Our target is a virulence factor domain-containing protein from Alphaproteobacteria: MSDMTIIYWRDIPAQVRVGRGRRAARAVLPERFEQAIDRVAMRIGATDGDAYMAEWRDETVSCEGAPQQAADEKAAALDAAYDKERLKALIDNDGREPAAKG

We start from this antibody Fv, each chain numbered sequentially: VH: QVQLVQSGAEVKKPGASVKVSCKASGYDFSTSPIHWVRQAPGQGLEWMGWILPGSGDTNYAQKVQGRVTMTADTSTSTAYMDLRSLRSDDTAVYYCARYYITYSRFVWGQGTTVTVSS VL: DIVMTQTPLSLSVTPGQPASISCKSSQSLLHKGKDRFFYWYLQKPGQPPQLLIYEAYLLASGVPDRFSGSGSGTDFTLKISRVEAEDVGIYYCMQILRTPLTFGQGTKVEIK

Predicted starting complex, target first:
């Protein structure tokens, strides 16, 4: 059993890691995710570098199976779940998921 | 593949200006900051500031505030660092660098040697 | 500004012997319980800095297992279990938690 960590900038995923060792398995996301983060950061105050750095957060869950395979599978799942329309919505909402309808 | 290629070495006299270029490829140049870092001979690394190429926004280190101008040309994917009123202690290798979120690391240019001598 | 202080500033090491470099920051580098913004770099002569350790203890791709990072908050250590000729250069710690980005003074490692 391993820890899977999904690293977000606000609500935009940036990276998946599995494992706790010095060589934790990593899976990269398609370039559009980094582009989305950069676009929001540029708009909301990338000029305040400390505010940009404060937006990183981790989400950790348990996972089973081979660490690299688990990381790759999660990255593929994130790729599918965060399609162009969802990323556009996040960009338009300053990197945050829209609030639930009240 | 992200690459940063810098302009060639410069020799300048005190009081002159120098403009170092940094041509980027392999990523969306306009949306990611370019940092400038210098290293005087036999000394450590010193951050000079950053520019966000798409907006032109800059953040300069206090030590060089008022003498540095960072600019970018998004049509050629090239960042520039212009340092004015040069002094002998501005002699250094000047690096551009970009933080690459996907790999949690900076990618560095090859460096540009600027020598300021009377 | 966050001041990064390295010790020693110079090491002369017999090949095959261990080396240890300390870096102390003037402010804690913890962010949400993680040392995400602390790095170790090696600068070989005539080259730009190359990444060794990210997030205080994670090995960069292609870095041999003889390198290790440890520490947290304000006190960080880089260890080389057996120094080889290719390890010669200047080692820098770096923080990117706050601007200005700051570096340690460097530790020159030589073979002797």
């Amino acid at each position: 059993m391993s820890d899977m960590t999904i690293i977000y900038w606000r609500d935009i995923p940036a990276q998946v890691r599995v494992g706790r060792g010095r060589r934790a398995a990593r899976a990269v996301l398609p370039e559009r995710f980094e582009q989305a983060i950069d676009r929001v950061a540029m708009r909301i105050g990338a000029t305040d570098g400390d505010a940009y750095m404060a937006e990183w957060r981790d989400e950790t869950v348990s996972c089973e199976g081979a660490p690299q395979q688990a990381a790759d599978e999660k990255a593929a799942a994130l790729d599918a779940a965060y399609d162009k329309e969802r990323l556009k919505a996040l960009i338009d909402n300053d990197g945050r998921e829209p609030a639930a309808k009240g | 593949q992200v690459q940063l290629v810098q302009s060639g070495a410069e020799v300048k006299k005190p009081g002159a200006s120098v403009k170092v270029s940094c041509k980027a490829s392999g990523y969306d140049f306009s949306t990611s900051p370019i940092h400038w870092v210098r290293q005087a001979p036999g000394q450590g690394l010193e951050w000079m500031g950053w520019i966000l190429p798409g907006s032109g926004d800059t953040n300069y280190a206090q030590k060089v505030q008022g003498r540095v101008t960072m600019t970018a040309d998004t049509s050629t994917s090239t960042a520039y660092m212009d340092l004015r009123s040069l002094r002998s202690d501005d002699t250094a290798v000047y690096y551009c660098a970009r933080y690459y979120i996907t790999y949690s690391r900076f990618v560095w240019g090859q460096g540009t040697t600027v020598t300021v001598s009377s | 500004d966050i001041v990064m202080t390295q010790t020693p500033l110079s090491l002369s090491v017999t090949p095959g012997q261990p080396a240890s470099i300390s870096c102390k920051s003037s402010q804690s580098l913890l962010h949400k319980g993680k040392d995400r913004f602390f790095y170790w770099y090696l600068q070989k002569p005539g080259q730009p800095p190359q990444l060794l350790i990210y997030e205080a203890y994670l090995l960069a791709s292609g870095v041999p297992d003889r390198f290790s990072g440890s520490g947290s908050g304000t006190d960080f250590t880089l260890k080389i279990s057996r120094v080889e000729a290719e390890d010669v250069g200047i080692y820098y710690c770096m923080q990117i938690l706050r601007t200005p980005l700051t570096f340690g003074q460097g530790t020159k490692v030589e073979i002797k």

The structures are computed models, so read every effect on binding as a prediction.

We begin with light R36H. Light Arg36 forms a salt bridge with target Asp58 while sitting near the like charge of target Arg17. At first pass, the substitution seems to hurt predicted binding badly. No reliable pose emerges, but the salt bridge is probably worth more than relief from the repulsion. The start remains our reference, the design to beat.

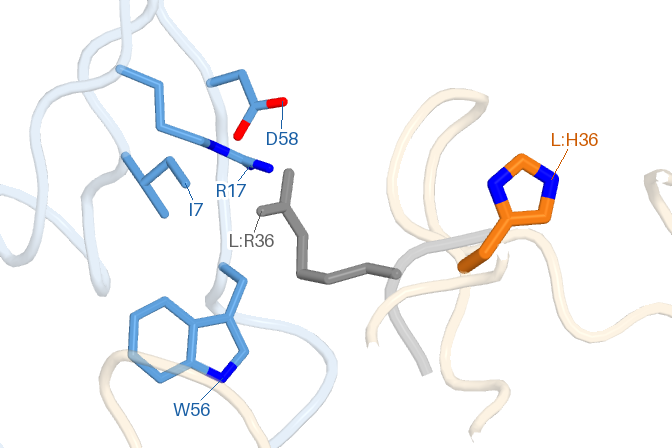
Light R36H laid onto the reference pose near target Arg17 and Asp58, with the old side chain gray, the new one orange and target residues blue. Each close-up shows one of several predicted models, with close polar atoms joined by dashes; the text goes by what most predictions agree on, which may be fewer bonds.

Next is heavy S30D/L52D. Heavy Ser30 grazes target Met42, and heavy Leu52 rests against it. In the predictions, this variant falls far short of the reference. Its placement is uncertain, though two carboxylates would plausibly make poor neighbors for a nonpolar methionine.

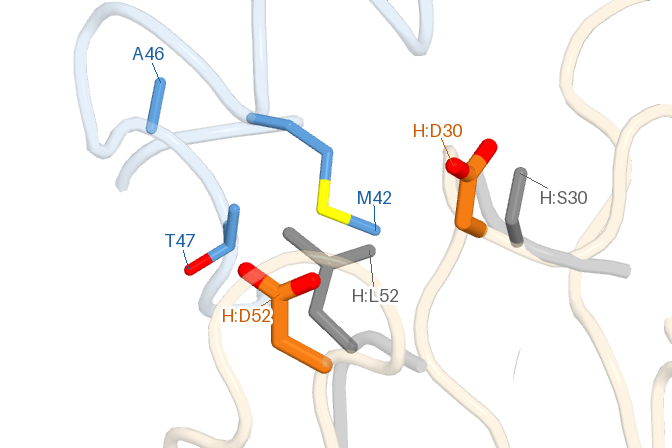
Heavy S30D/L52D beside target Met42, Ala46 and Thr47.

Light K32F replaces a lysine that hydrogen-bonds to the backbone of target Ala54 and Trp56. Introduced into the binder, it gives a severely compromised predicted affinity. We have no trustworthy pose, but a phenyl ring cannot donate those hydrogen bonds, which likely explains the loss.

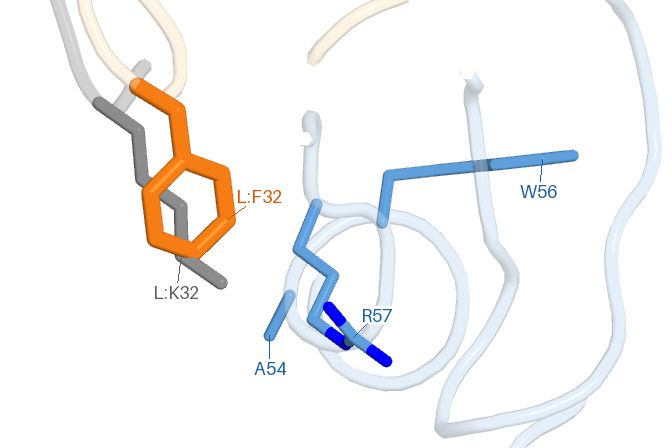
Light K32F beside target Ala54, Trp56 and Arg57.

Now consider heavy T31D/light L59K. Heavy Thr31 lies against target Asp38 and Arg39. Light Leu59 leans on target Arg22 and Arg23, pairing its backbone with the former. This combination appears to hurt modelled binding greatly, and the complex is left ill-defined. Each new charge would land near a like one, so either could be responsible.

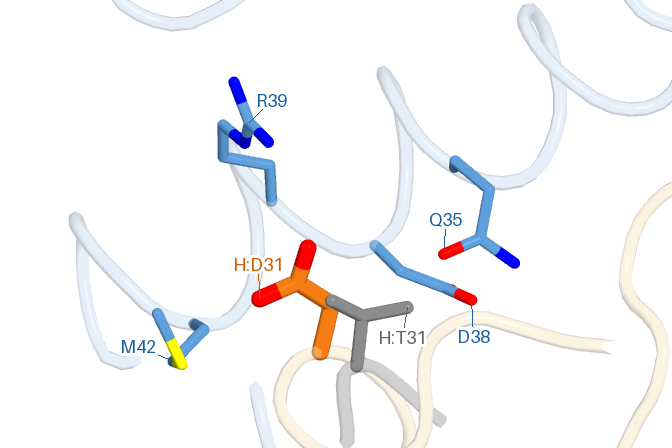
Heavy T31D near target Gln35, Asp38 and Arg39.

Light H31W/L59H changes that same leucine, along with a histidine that touches target Ala54. The binder bearing both is predicted to underperform the reference. The tryptophan spreads onto target Met53 and Trp56, but light Phe37 loses touch with the latter. Light His59 gains a backbone hydrogen bond with target Arg26 while giving up the one with target Arg22. The new contacts may not repay the ones lost.

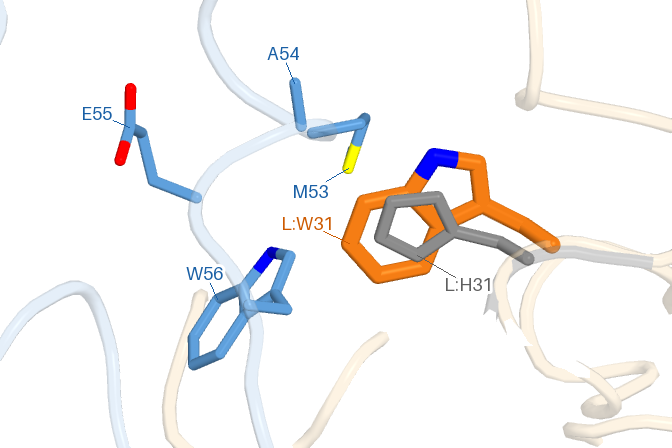
Light H31W beside target Met53, Ala54 and Trp56.

What about heavy I101F/light K34D? Heavy Ile101 sits against target Glu34 and Trp56, with a backbone hydrogen bond to the glutamate, and light Lys34 pairs with target Asp58. Together the substitutions give a sharply reduced computed affinity, with no dependable pose. Turning a salt bridge into two facing acids is a natural suspect, although this variant alone cannot separate the two changes.

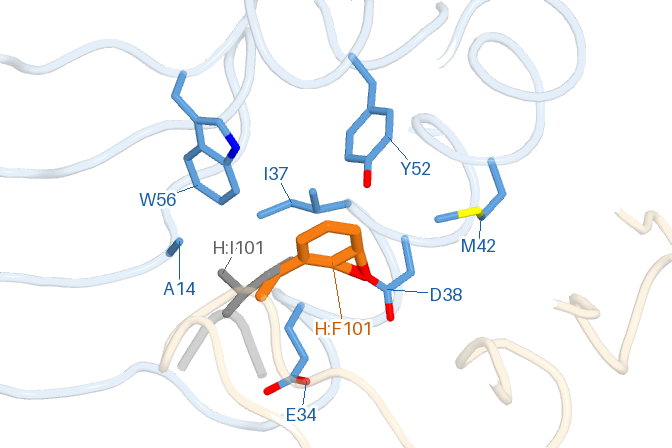
Heavy I101F among target Glu34, Ile37, Tyr52 and Trp56.

Heavy T31A/T102L replaces two threonines. The first touches target Asp38 and Arg39. The second hydrogen-bonds to target Glu34 and makes backbone hydrogen bonds with it and target Arg26. The pair seems to help predicted binding, and we carry both forward as the new reference.

The alanine stays against target Asp38. The leucine nestles among target Ala14, Val28, Glu31 and Glu34, with backbone hydrogen bonds to target Gln15 and Glu34. Better filling of this partly nonpolar patch is a plausible reason, but neither substitution is tested alone.

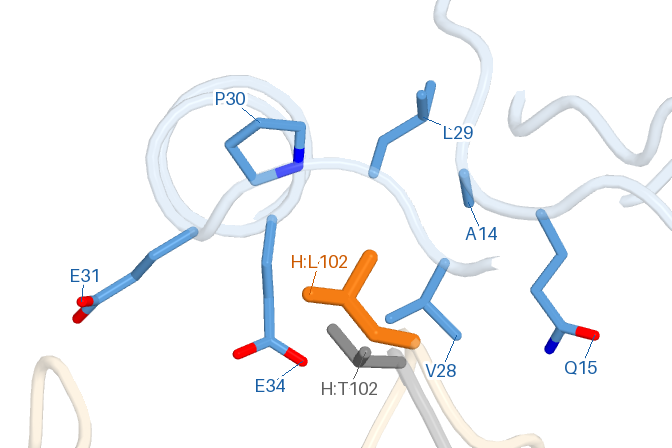
Heavy T102L among target Ala14, Gln15, Val28, Glu31 and Glu34.

With heavy L52V/S55N we return to target Met42, which the leucine presses against and the serine only brushes. This variant outperforms the reference in the predictions and takes its place. The valine touches both target Met42 and Thr47, while the asparagine stays peripheral. Elsewhere, light Arg98 gains a salt bridge to target Asp50. The shorter hydrophobic side chain may let the binder settle differently, though the credit belongs to the pair.

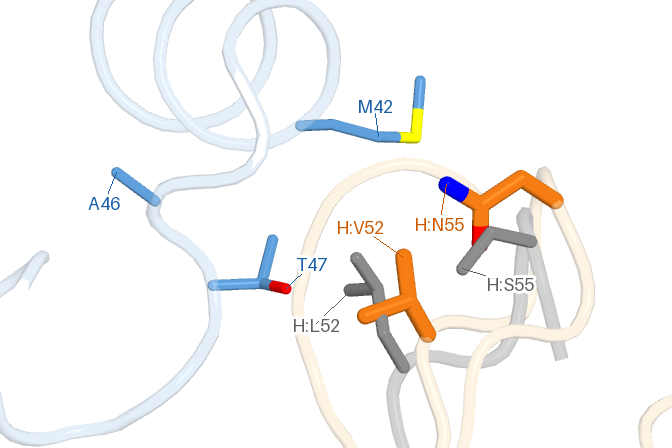
Heavy L52V/S55N beside target Met42, Ala46 and Thr47.

Heavy L102Y/light Y54I alters the leucine in the patch around target Ala14, plus a framework tyrosine that hydrogen-bonds to target Arg26. The resulting affinity is predicted to be lower. Heavy Tyr102 keeps only its contacts with target Gln15 and Val28, light Ile54 scarcely reaches target Arg26, and heavy Ser104 loses its hydrogen bond to target Gln15. The ring may fit less well than leucine, and the missing hydrogen bonds may also matter.

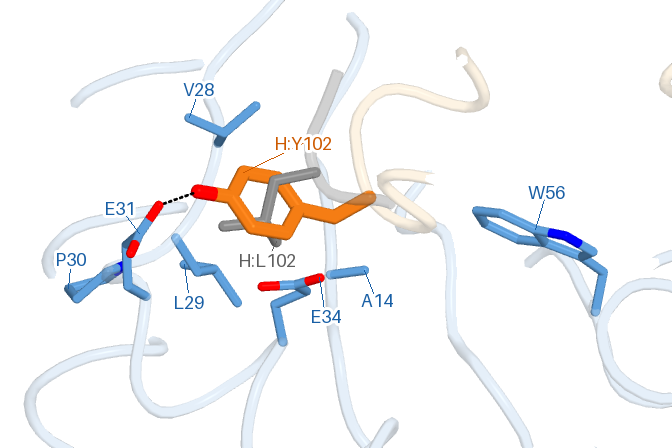
Heavy L102Y near target Ala14, Val28, Glu31 and Glu34.

Now we take heavy I101F by itself. In the current reference, the isoleucine touches target Glu34, Ile37, Tyr52 and Trp56. The substitution looks about neutral for predicted binding, so isoleucine stays. The ring keeps those neighbors and adds target Trp9, but heavy Leu102 slips off target Val28 and heavy Trp50 off target Thr47, perhaps an even trade. That points toward light K34D as the problem in the earlier pair, although the background has since changed.

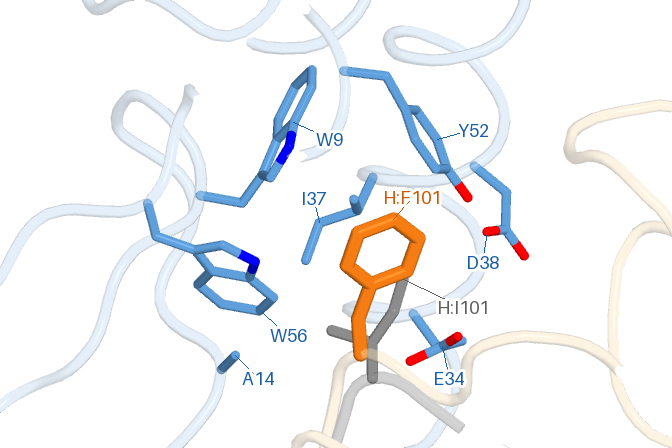
Heavy I101F among target Trp9, Ile37, Tyr52 and Trp56.

Heavy S104G removes a side chain that hydrogen-bonds to target Gln15. The binder bearing it is expected to underperform the reference. Glycine makes no lasting contact, and heavy Leu102 loses its backbone hydrogen bond with target Glu34, although heavy Tyr99 gains some packing. The serine may both anchor this loop and limit its flexibility.

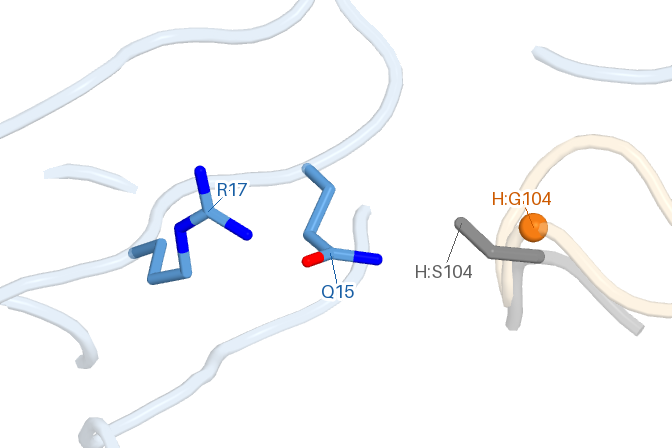
Heavy S104G beside target Gln15 and Arg17.

In heavy N55E/R98S, we replace the asparagine at the edge of target Met42 and an arginine that forms salt bridges with target Glu34 and Asp38. Predicted affinity is heavily compromised. There is no convincing pose to inspect, but removing a positive partner for those acids seems the likeliest cause. The added glutamate could contribute too.

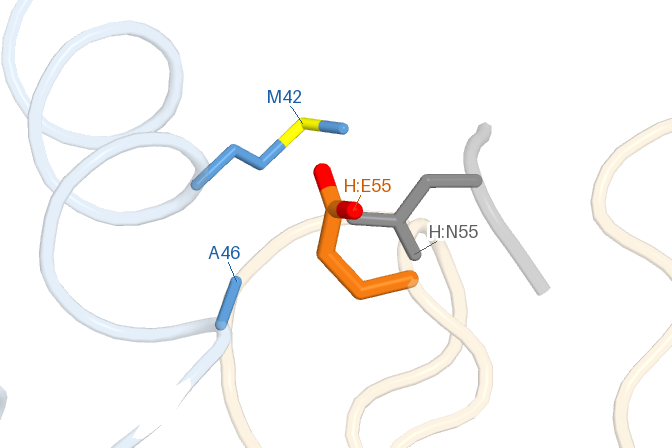
Heavy N55E near target Met42 and Ala46.

Light K32R/F37I changes the lysine that holds the target backbone and a phenylalanine lying across target Met53 and Trp56. This seems to hurt modelled binding. Arginine preserves the hydrogen bonds to target Ala54 and Trp56, whereas isoleucine reaches only the methionine. The lost aromatic contact is therefore the more visible explanation, though it is not isolated here.

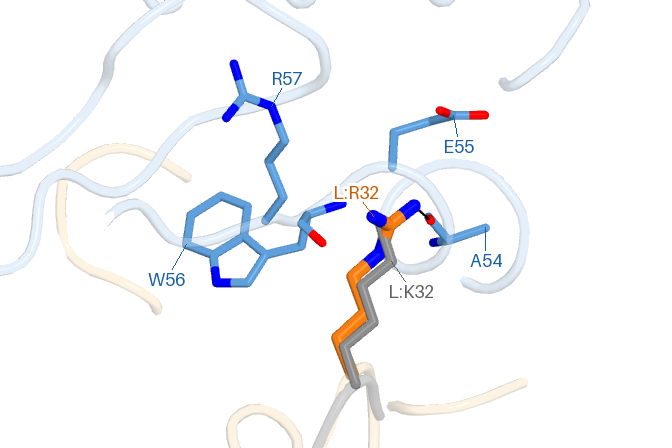
Light K32R beside target Ala54 and Trp56.

Heavy Y100S shrinks a tyrosine that lies against target Glu31 and Glu34 and hydrogen-bonds to the former. This variant is predicted to outperform the reference, and we carry it forward. The serine hydrogen-bonds to target Glu34, and its neighbors rearrange: heavy Tyr99 now meets target Tyr52 and Met53, and heavy Ile101 reaches target Trp9. Some of the loop's other contacts with target Glu34 disappear. A small, neutral residue may let the loop seat better against the target's aromatic side chains.

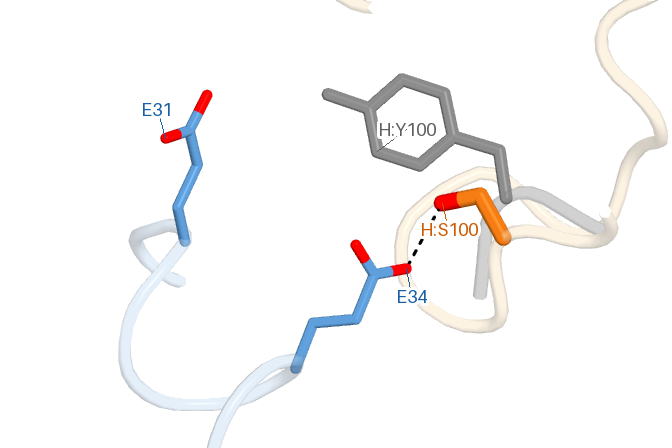
Heavy Y100S beside target Glu31 and Glu34.

Next comes heavy V52I/Y103F. The valine touches target Met42 and Thr47, and the tyrosine rests on target Val28. Introduced together, the substitutions give a weaker computed affinity. Both new residues keep those partners, and heavy Phe103 even adds a backbone hydrogen bond with target Arg26, so the contacts do not explain this result.

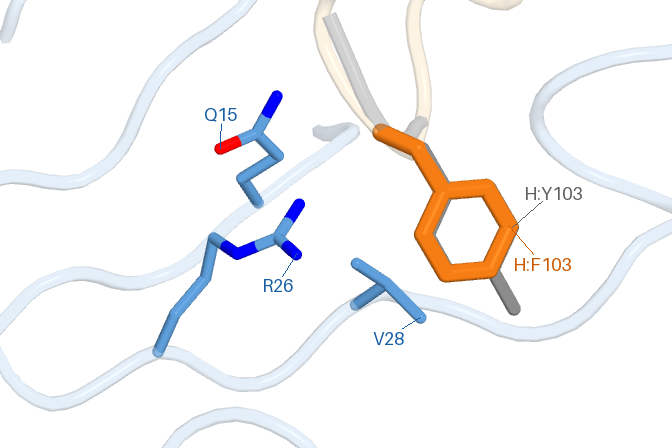
Heavy Y103F near target Gln15, Arg26 and Val28.

Heavy S100D replaces the serine that hydrogen-bonds to target Glu34. It appears to hurt predicted binding, so serine stays. The aspartate puts a negative charge beside that glutamate, and the packing that heavy Tyr99 and Ile101 had gained is lost. Repulsion probably shifts the loop, suggesting that small size alone is not enough here.

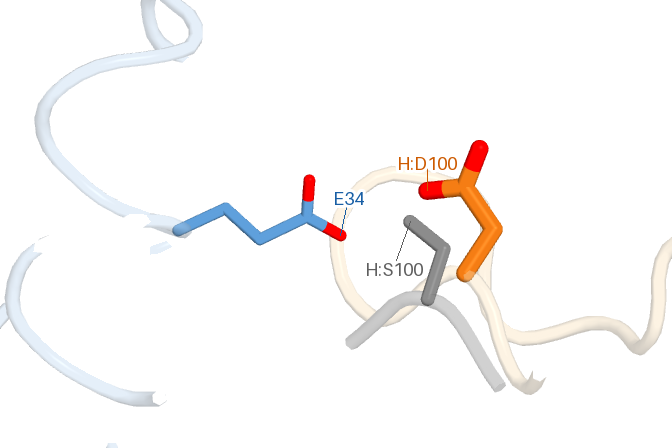
Heavy S100D beside target Glu34.

The best design in the series thus carries heavy T31A/L52V/S55N/Y100S/T102L with an unchanged light chain, and its predicted binding is far better than the start's. Here is its sequence: VH: QVQLVQSGAEVKKPGASVKVSCKASGYDFSASPIHWVRQAPGQGLEWMGWIVPGNGDTNYAQKVQGRVTMTADTSTSTAYMDLRSLRSDDTAVYYCARYSILYSRFVWGQGTTVTVSS VL: DIVMTQTPLSLSVTPGQPASISCKSSQSLLHKGKDRFFYWYLQKPGQPPQLLIYEAYLLASGVPDRFSGSGSGTDFTLKISRVEAEDVGIYYCMQILRTPLTFGQGTKVEIK

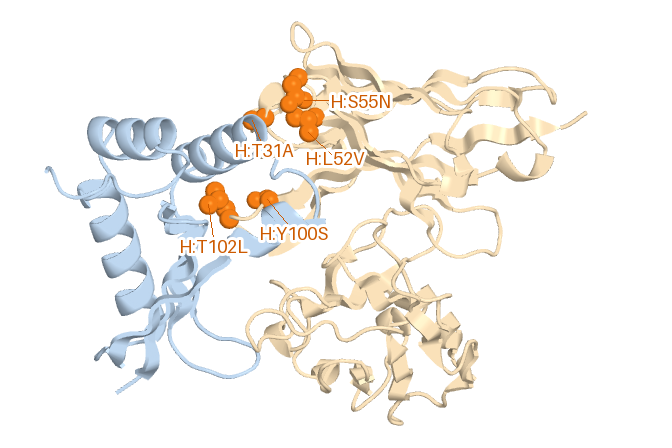
The final complex, with the target pale blue, the binder pale orange and the side chains that differ from the start as orange spheres.

So what does this target want? In the heavy chain's third binding loop, the predictions favor Arg98 facing target Glu34 and Asp38, a small neutral hydrogen-bonding residue at heavy 100, and heavy Ser104 reaching target Gln15. Between them they favor hydrophobic packing: isoleucine or phenylalanine at heavy 101 against the target's aromatics, leucine at heavy 102 by target Ala14, and tyrosine at heavy 103 on target Val28. Compact nonpolar residues suit heavy 31 and 52, although the evidence there, as at heavy 98, 102 and 103, comes from paired substitutions.

On the light chain, the predictions favor a hydrogen-bond donor at 32 for the target backbone, positive charges at 34 and 36 for target Asp58, an aromatic ring at 37, and leucine at 59 beside target Arg22 and Arg23. Of these, only light 32 and 36 are tested singly. The predictions generally argue against giving up salt bridges, putting acids near target Glu34, Asp38, Met42 or Asp58, and adding bulk that wins new contacts at a neighbor's expense.